Minibinder design against a Neisseriaceae periplasmic protein

The target was a periplasmic protein from Neisseriaceae, or possibly one domain of it.

Target sequence: MNKKTALLAALALTAAVHTASAKDIKIQENSAGLDETLTQNLANTAVSMGVKEPLTIKKSGDGVSISGSNATRCNIKLNDGKIAGVSCK

Starting binder sequence: SMTMFELLVQNMDPKDFESFLKNASRPELAAFVRSFRRAKGIPLDPAKVDENGEEDKRIMLETFKRAKQ

Structure prediction before any mutation:
């Protein structure tokens, strides 16, 4: 029959943890040393361009390189904490 | 969740965004146009989109500058 009890338990746990879980991007490694807000924005940018979670964020030249579980990889150039360029392949 | 267009509005100066649009590859621009349509609800008719996308770039840059104000 239906998994009503399992579904209710999953919804209850999800509601107890957070109300909008889609905003949290899984990052398995972050060695770039950037502030939390900028890191979150860079991660969201990479996911929007097709990088799949979980993410690996590393310092690369003037910015960061972001890769994940698929072949797509992004290089994001930074200048004084602002995004100066985005290139994803 | 915040779209890529909204993130770039918050994190890029308009001149850097213009350079991004000028230098983006076709796949990068396509991914960004999808994000832009979601963020602003502006339909781009695939049958009427210029092959080089100059009008699309102009509209996106103008919208970006207005959002920054």
């Amino acid at each position: 029959m239906n998994k009503k009890t399992a579904l209710l338990a999953a919804l209850a746990l999800t509601a107890a943890v957070h109300t909008a879980s889609a905003k949290d991007i899984k990052i398995q490694e972050n060695s770039a040393g950037l502030d939390e807000t900028l890191t979150q924005n860079l991660a969201n940018t990479a996911v929007s361009m097709g990088v799949k979670e979980p993410l690996t964020i590393k310092k690369s030249g003037d910015g960061v390189s972001i890769s994940g579980s698929n072949a797509t990889r992004c290089n994001i150039k930074l200048n004084d904490g602002k995004i100066a360029g985005v290139s994803c392949k | 969740s915040m779209t890529m267009f909204e993130l770039l509005v918050q994190n890029m100066d308009p001149k850097d965004f213009e350079s991004f649009l000028k230098n983006a590859s076709r796949p990068e621009l396509a991914a960004f146009v999808r994000s832009f349509r979601r963020a602003k609800g502006i339909p781009l008719d695939p049958a009427k989109v210029d092959e080089n996308g100059e009008e699309d770039k102009r509209i996106m840059l103008e919208t970006f500058k207005r959002a920054k104000q």

All structures and binding effects described here were computed predictions, not measurements.

Round 1 combined Asp16Asn and Phe20Arg in the binder's second helix, and the predicted interface was likely worse than that of the baseline, the starting design. The pair removed a negative charge and swapped an aromatic ring for a positive one. Neither design docked convincingly, so no contact explained the difference.

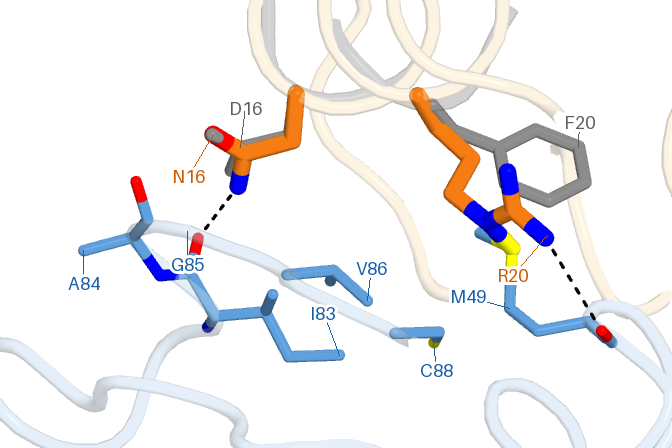
Asp16Asn and Phe20Arg near target Met49 and Ile83 to Cys88, with the old binder laid onto the new pose, old side chains in gray, new ones in orange and target residues in blue. Only one of the repeated predictions is pictured each time, with dashes for its possible hydrogen bonds; a bond that most other predictions lack is treated as absent in the text.

In round 2, Glu28Ala in the third helix was predicted to be detrimental to binding. It cut an acidic side chain down to a methyl group, but the binder's placement was uncertain before and after.

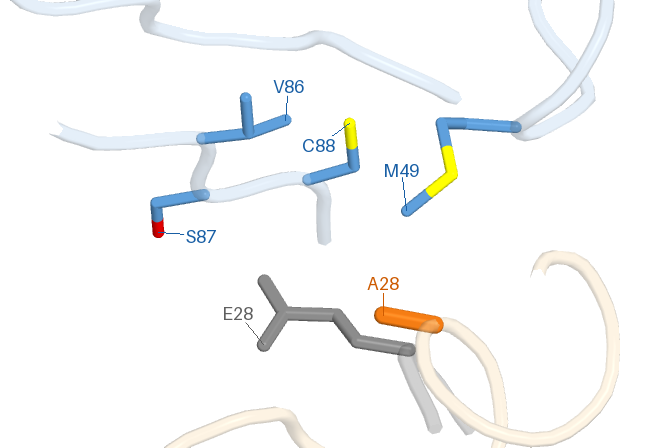
Glu28Ala with target Met49, Val86, Ser87 and Cys88.

Round 3 tried Glu28Asp, and the variant was expected to bind about as well as the baseline. The charge stayed on a shorter side chain, and the docking remained unresolved.

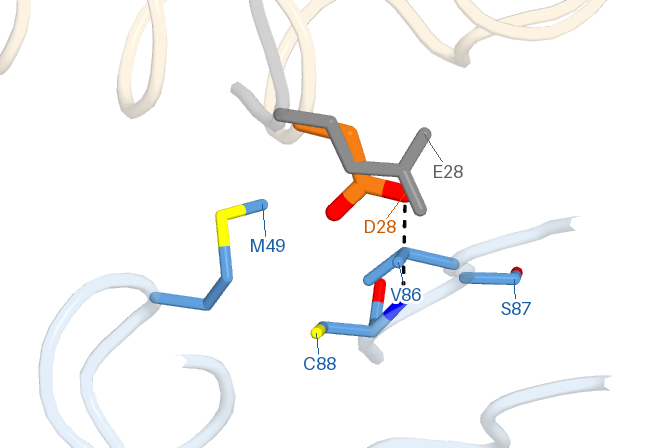
Glu28Asp beside target Met49 and Val86 to Cys88.

Round 4 paired Leu7Phe in the first helix with Met12Ala in the following loop, and the modelled interface was likely worse than the baseline's. One hydrophobic side chain grew and the other shrank, with no reliable pose to separate their effects.

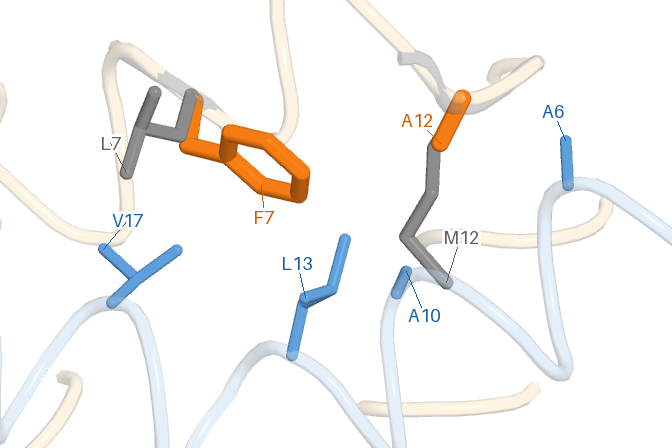
Leu7Phe and Met12Ala with target Ala6, Ala10, Leu13 and Val17, the old binder laid onto the new pose.

In round 5, Met12Trp was predicted to hinder binding. A rigid double ring took the place of a flexible chain, and the binder still found no definite position on the target.

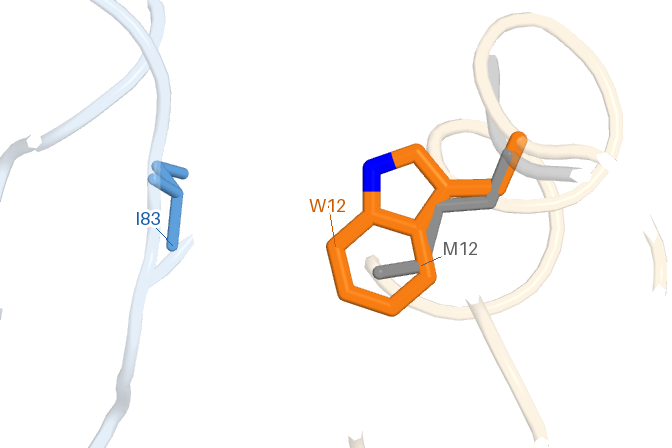
Met12Trp near target Ile83, with the old binder superposed on the new pose.

Round 6 combined Leu7Phe with the loop replacement Ser25Thr, and the variant was predicted to bind far better, becoming the new baseline. The binder now had a well-defined pose. Its Phe7 packed against Leu38, Asn41 and Leu42 on a target helix and Ile83 on a strand, a mostly hydrophobic patch suited to a broad, nonpolar ring. Binder Thr25 only grazed target Cys88. The contacts pointed to Phe7, although neither replacement was tested alone. Since Leu7Phe had also appeared in round 4, its benefit may have depended on keeping Met12 or adding Thr25.

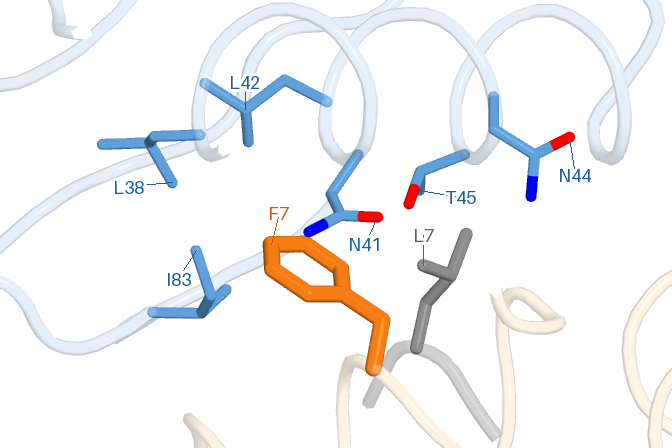
Leu7Phe among target Leu38, Asn41, Leu42, Asn44, Thr45 and Ile83.

Round 7 introduced Lys40Thr in the third helix, giving a predicted interface likely better than the baseline's, and it was carried forward. Neither the long, charged lysine nor the short threonine touched the target consistently, so contacts did not account for the gain.

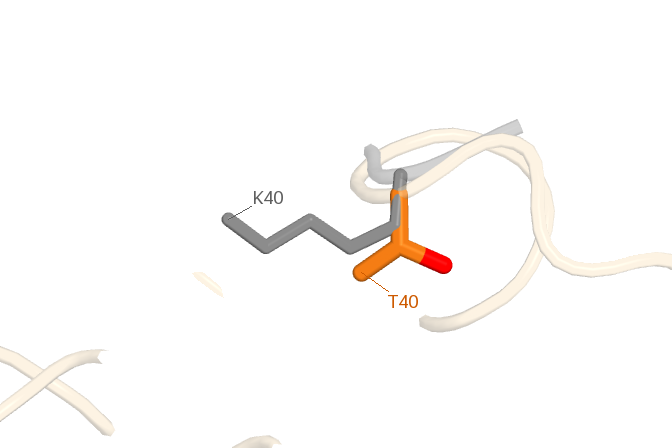
Lys40Thr, with no target residue close enough to be drawn.

In round 8, Met12Arg was predicted to be highly detrimental to binding. Binder Met12 had rested against target Ile83 and Gly85, and with arginine the complex lost its defined pose. That nonpolar stretch of strand probably offered little to compensate a charged group.

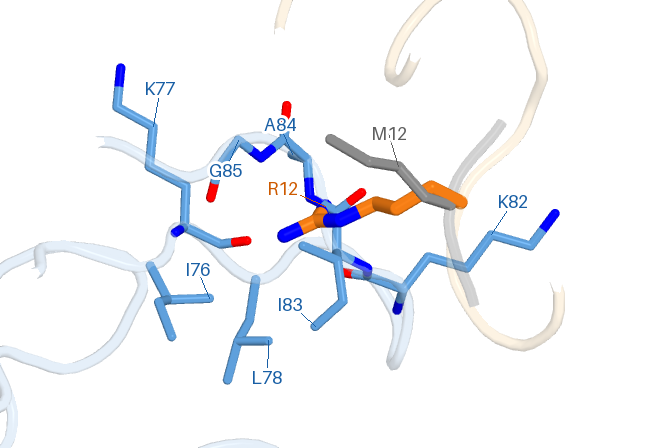
Met12Arg near target Lys82 to Gly85, with the variant laid onto the earlier design's pose.

Round 9 tested Phe7Lys, and the variant was expected to bind far worse than the baseline. The ring's packing against target Leu38, Asn41, Leu42 and Ile83 gave way to uncertain docking. This single change suggested that Phe7 was an anchor that a flexible, charged chain could not replace.

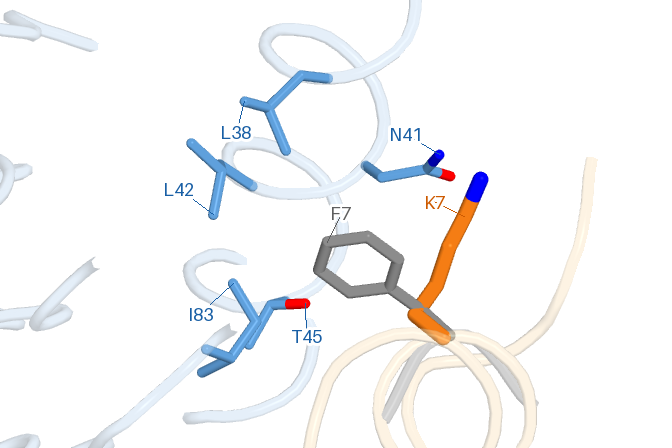
Phe7Lys with target Leu38, Asn41, Leu42, Thr45 and Ile83, the variant laid onto the earlier design's pose.

Round 10 returned to Glu28Ala, whose modelled interface was likely better than the baseline's, and the replacement was kept. Binder Glu28 had packed against target Met49 and Cys88 and hydrogen-bonded to the Cys88 backbone, whereas alanine only brushed both. The pose shifted, bringing binder Phe32 onto Met49 and ending the packing of binder Leu8 on target Ile83. The aromatic contact may have outweighed those losses. The same replacement had been unfavorable in round 2, so its effect evidently depended on the rest of the binder.

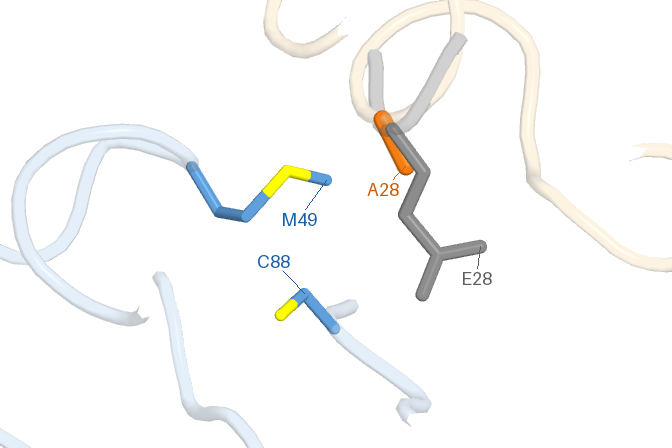
Glu28Ala with target Met49 and Cys88, the old binder laid onto the new pose.

In round 11, Asp16Phe was predicted to be roughly neutral for binding, and the baseline stood. Both side chains packed on target Ala84, but the binder moved and its Asp13 lost a salt bridge to target Lys82. Any benefit from the ring may have been offset by that loss.

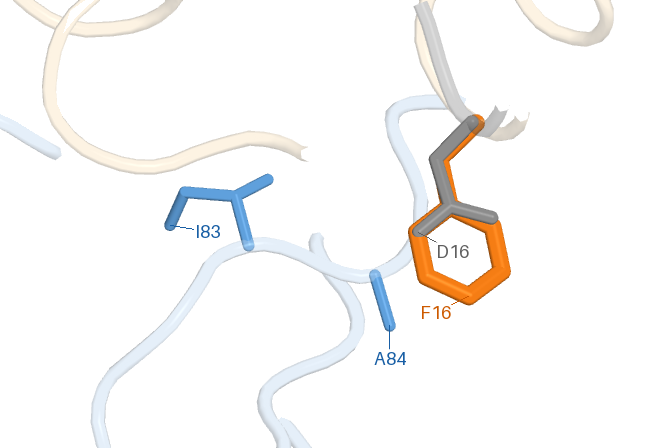
Asp16Phe beside target Ile83 and Ala84.

Round 12 made Thr40Phe, and the variant was predicted to bind far worse than the baseline. Binder Thr40 by then lightly touched target Thr14 and Ala15, while phenylalanine found no lasting contact. As the pose changed, binder Met2 lost its backbone hydrogen bond to target Asn44, Met4 left target Met49, and Met12 left target Gly85. Binder Met4 and Leu8 gained packing on target Asn44 and Thr45, respectively, and binder Gln10 gained a backbone hydrogen bond to target Lys82, apparently without making up the loss. Threonine's advantage over both lysine and phenylalanine suggested that a small residue suited this position.

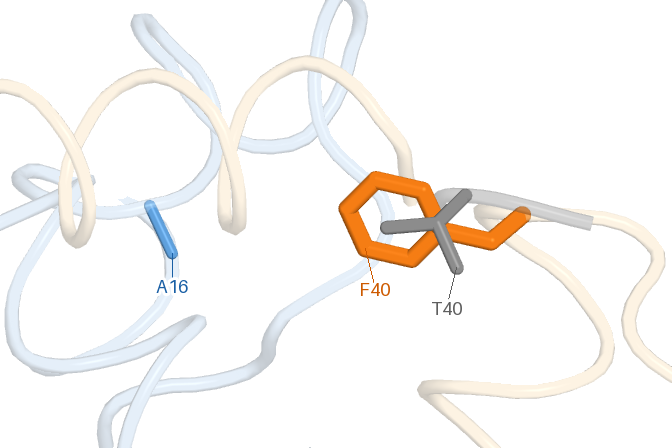
Thr40Phe near target Ala16.

Round 13 tried Ile42Lys in the loop after the third helix, and the predicted interface was likely on a par with the baseline's, so it was not adopted. Isoleucine had packed on target Leu11, and lysine had no steady partner. That hydrophobic contact therefore seemed dispensable.

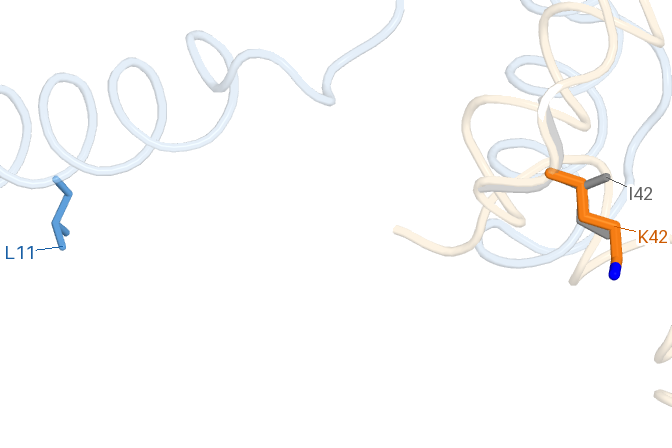
Ile42Lys near target Leu11.

In round 14, Leu8Tyr and Phe20Met together were predicted to be very harmful to binding. Binder Leu8 had only skimmed target Ile83 and Val86, and tyrosine instead hydrogen-bonded to target Thr45. Binder Phe20 had covered target Met49 and Val86, but methionine retained only Val86. In the shifted pose, binder Met4 traded target Ser48 and Met49 for Asn44, and binder Met2 lost its backbone hydrogen bond to Asn44. Reduced cover of Met49 was a plausible cause, though neither replacement could be singled out.

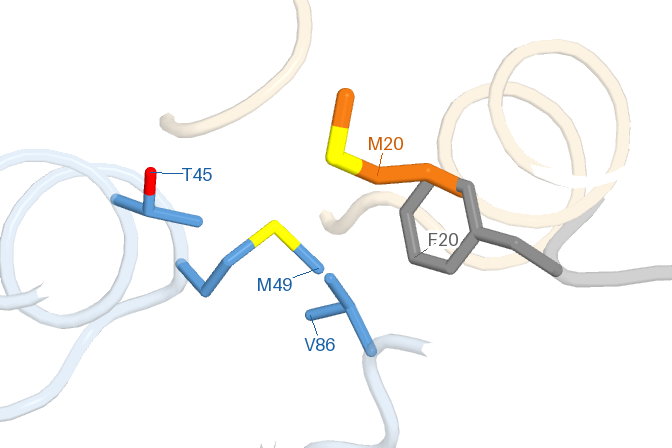
Phe20Met with target Thr45, Met49 and Val86.

Round 15 tested Asn11Gln in the first helix, and the variant was expected to bind about as well as the baseline, which was retained. Despite a shift in pose, both residues packed on target Ile83 and formed a backbone-to-backbone hydrogen bond with it. That bond did not use the side chain, which probably explained why the extra length was tolerated.

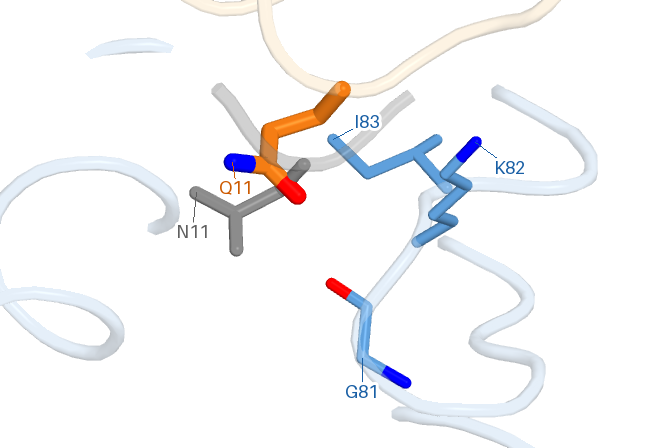
Asn11Gln beside target Gly81, Lys82 and Ile83.

Round 16 combined Met12Arg and Phe20Val, and the modelled interface was likely far worse than the baseline's. The original residues had packed on target Ile83, Gly85, Met49 and Val86, while the variant had no reliable pose. Arginine alone had done similar damage in round 8, leaving the effect of the smaller valine unknown.

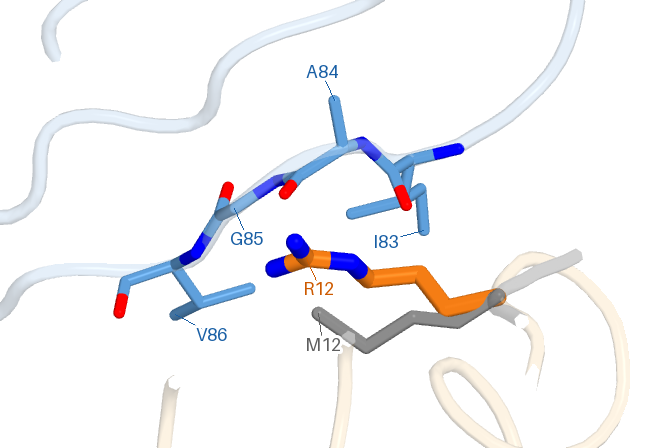
Met12Arg with target Ile83 to Val86, the variant laid onto the earlier design's pose.

In round 17, Phe7His with Met12Arg was predicted to be strongly detrimental to binding. Both hydrophobic residues flanking target Ile83 became polar, and the docking became uncertain. Histidine may have been a poor match for target Leu38 and Leu42, but the accompanying arginine prevented a separate judgment.

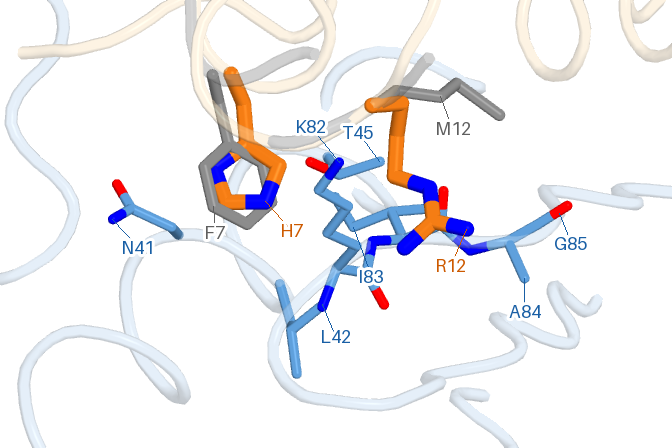
Phe7His and Met12Arg near target Asn41, Leu42, Thr45 and Lys82 to Gly85, with the variant laid onto the earlier design's pose.

Round 18 tried Asp16Tyr, and the variant was predicted to bind about as well as the baseline. Like phenylalanine, tyrosine kept the packing on target Ala84, while the pose shifted and the salt bridge from binder Asp13 to target Lys82 was lost. Neither ring offered a net gain.

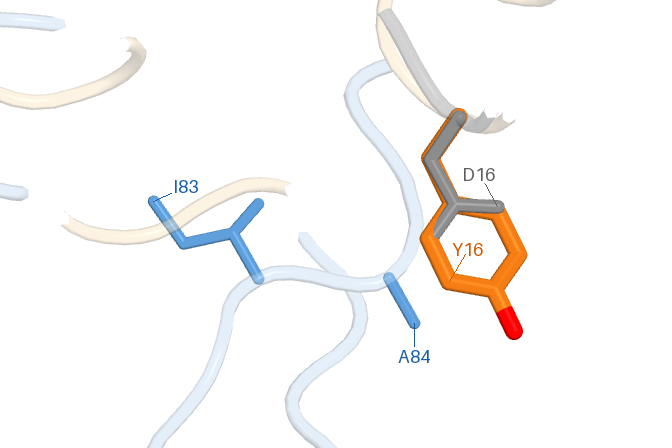
Asp16Tyr with target Ile83 and Ala84, the old binder laid onto the new pose.

The best design was the round 10 baseline, carrying Leu7Phe, Ser25Thr, Glu28Ala and Lys40Thr. It had a confidently modelled interface and was predicted to bind far better than the starting design.

Final binder sequence: SMTMFEFLVQNMDPKDFESFLKNATRPALAAFVRSFRRATGIPLDPAKVDENGEEDKRIMLETFKRAKQ

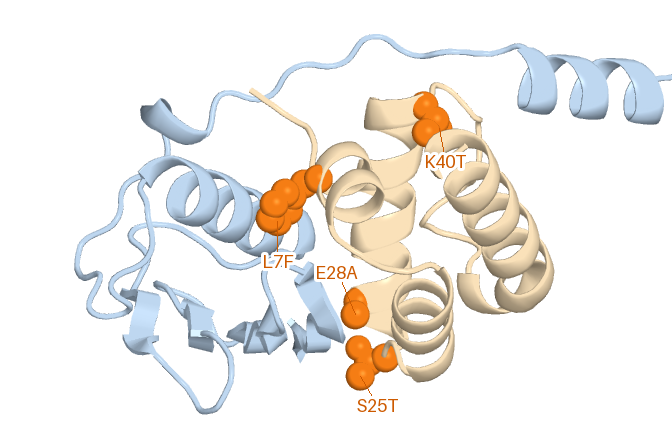
The whole final complex, with the target in pale blue, the binder in pale orange and the side chains that differ from the start as orange spheres.

Overall, the predictions favored hydrophobic cover of the target's helix from Leu38 to Met49 and its strand around Ile83 to Val86. The clearest preferences were phenylalanine at binder position 7, against target Leu38, Leu42 and Ile83, and methionine at position 12, against target Ile83 and Gly85. Binder Met4, Phe20, Ala31 and Phe32 surrounded target Met49, though their individual contributions were not isolated. Once the pose was established, alanine was favored at position 28 and threonine at 40. Backbone hydrogen bonds to target Asn44 and Ile83 and a salt bridge to target Lys82 added polar contacts, and binder positions 11, 16 and 42 tolerated the single replacements tried. The predictions argued against positive charge at positions 7 and 12, a bulky ring at 40, and changes that uncovered target Met49.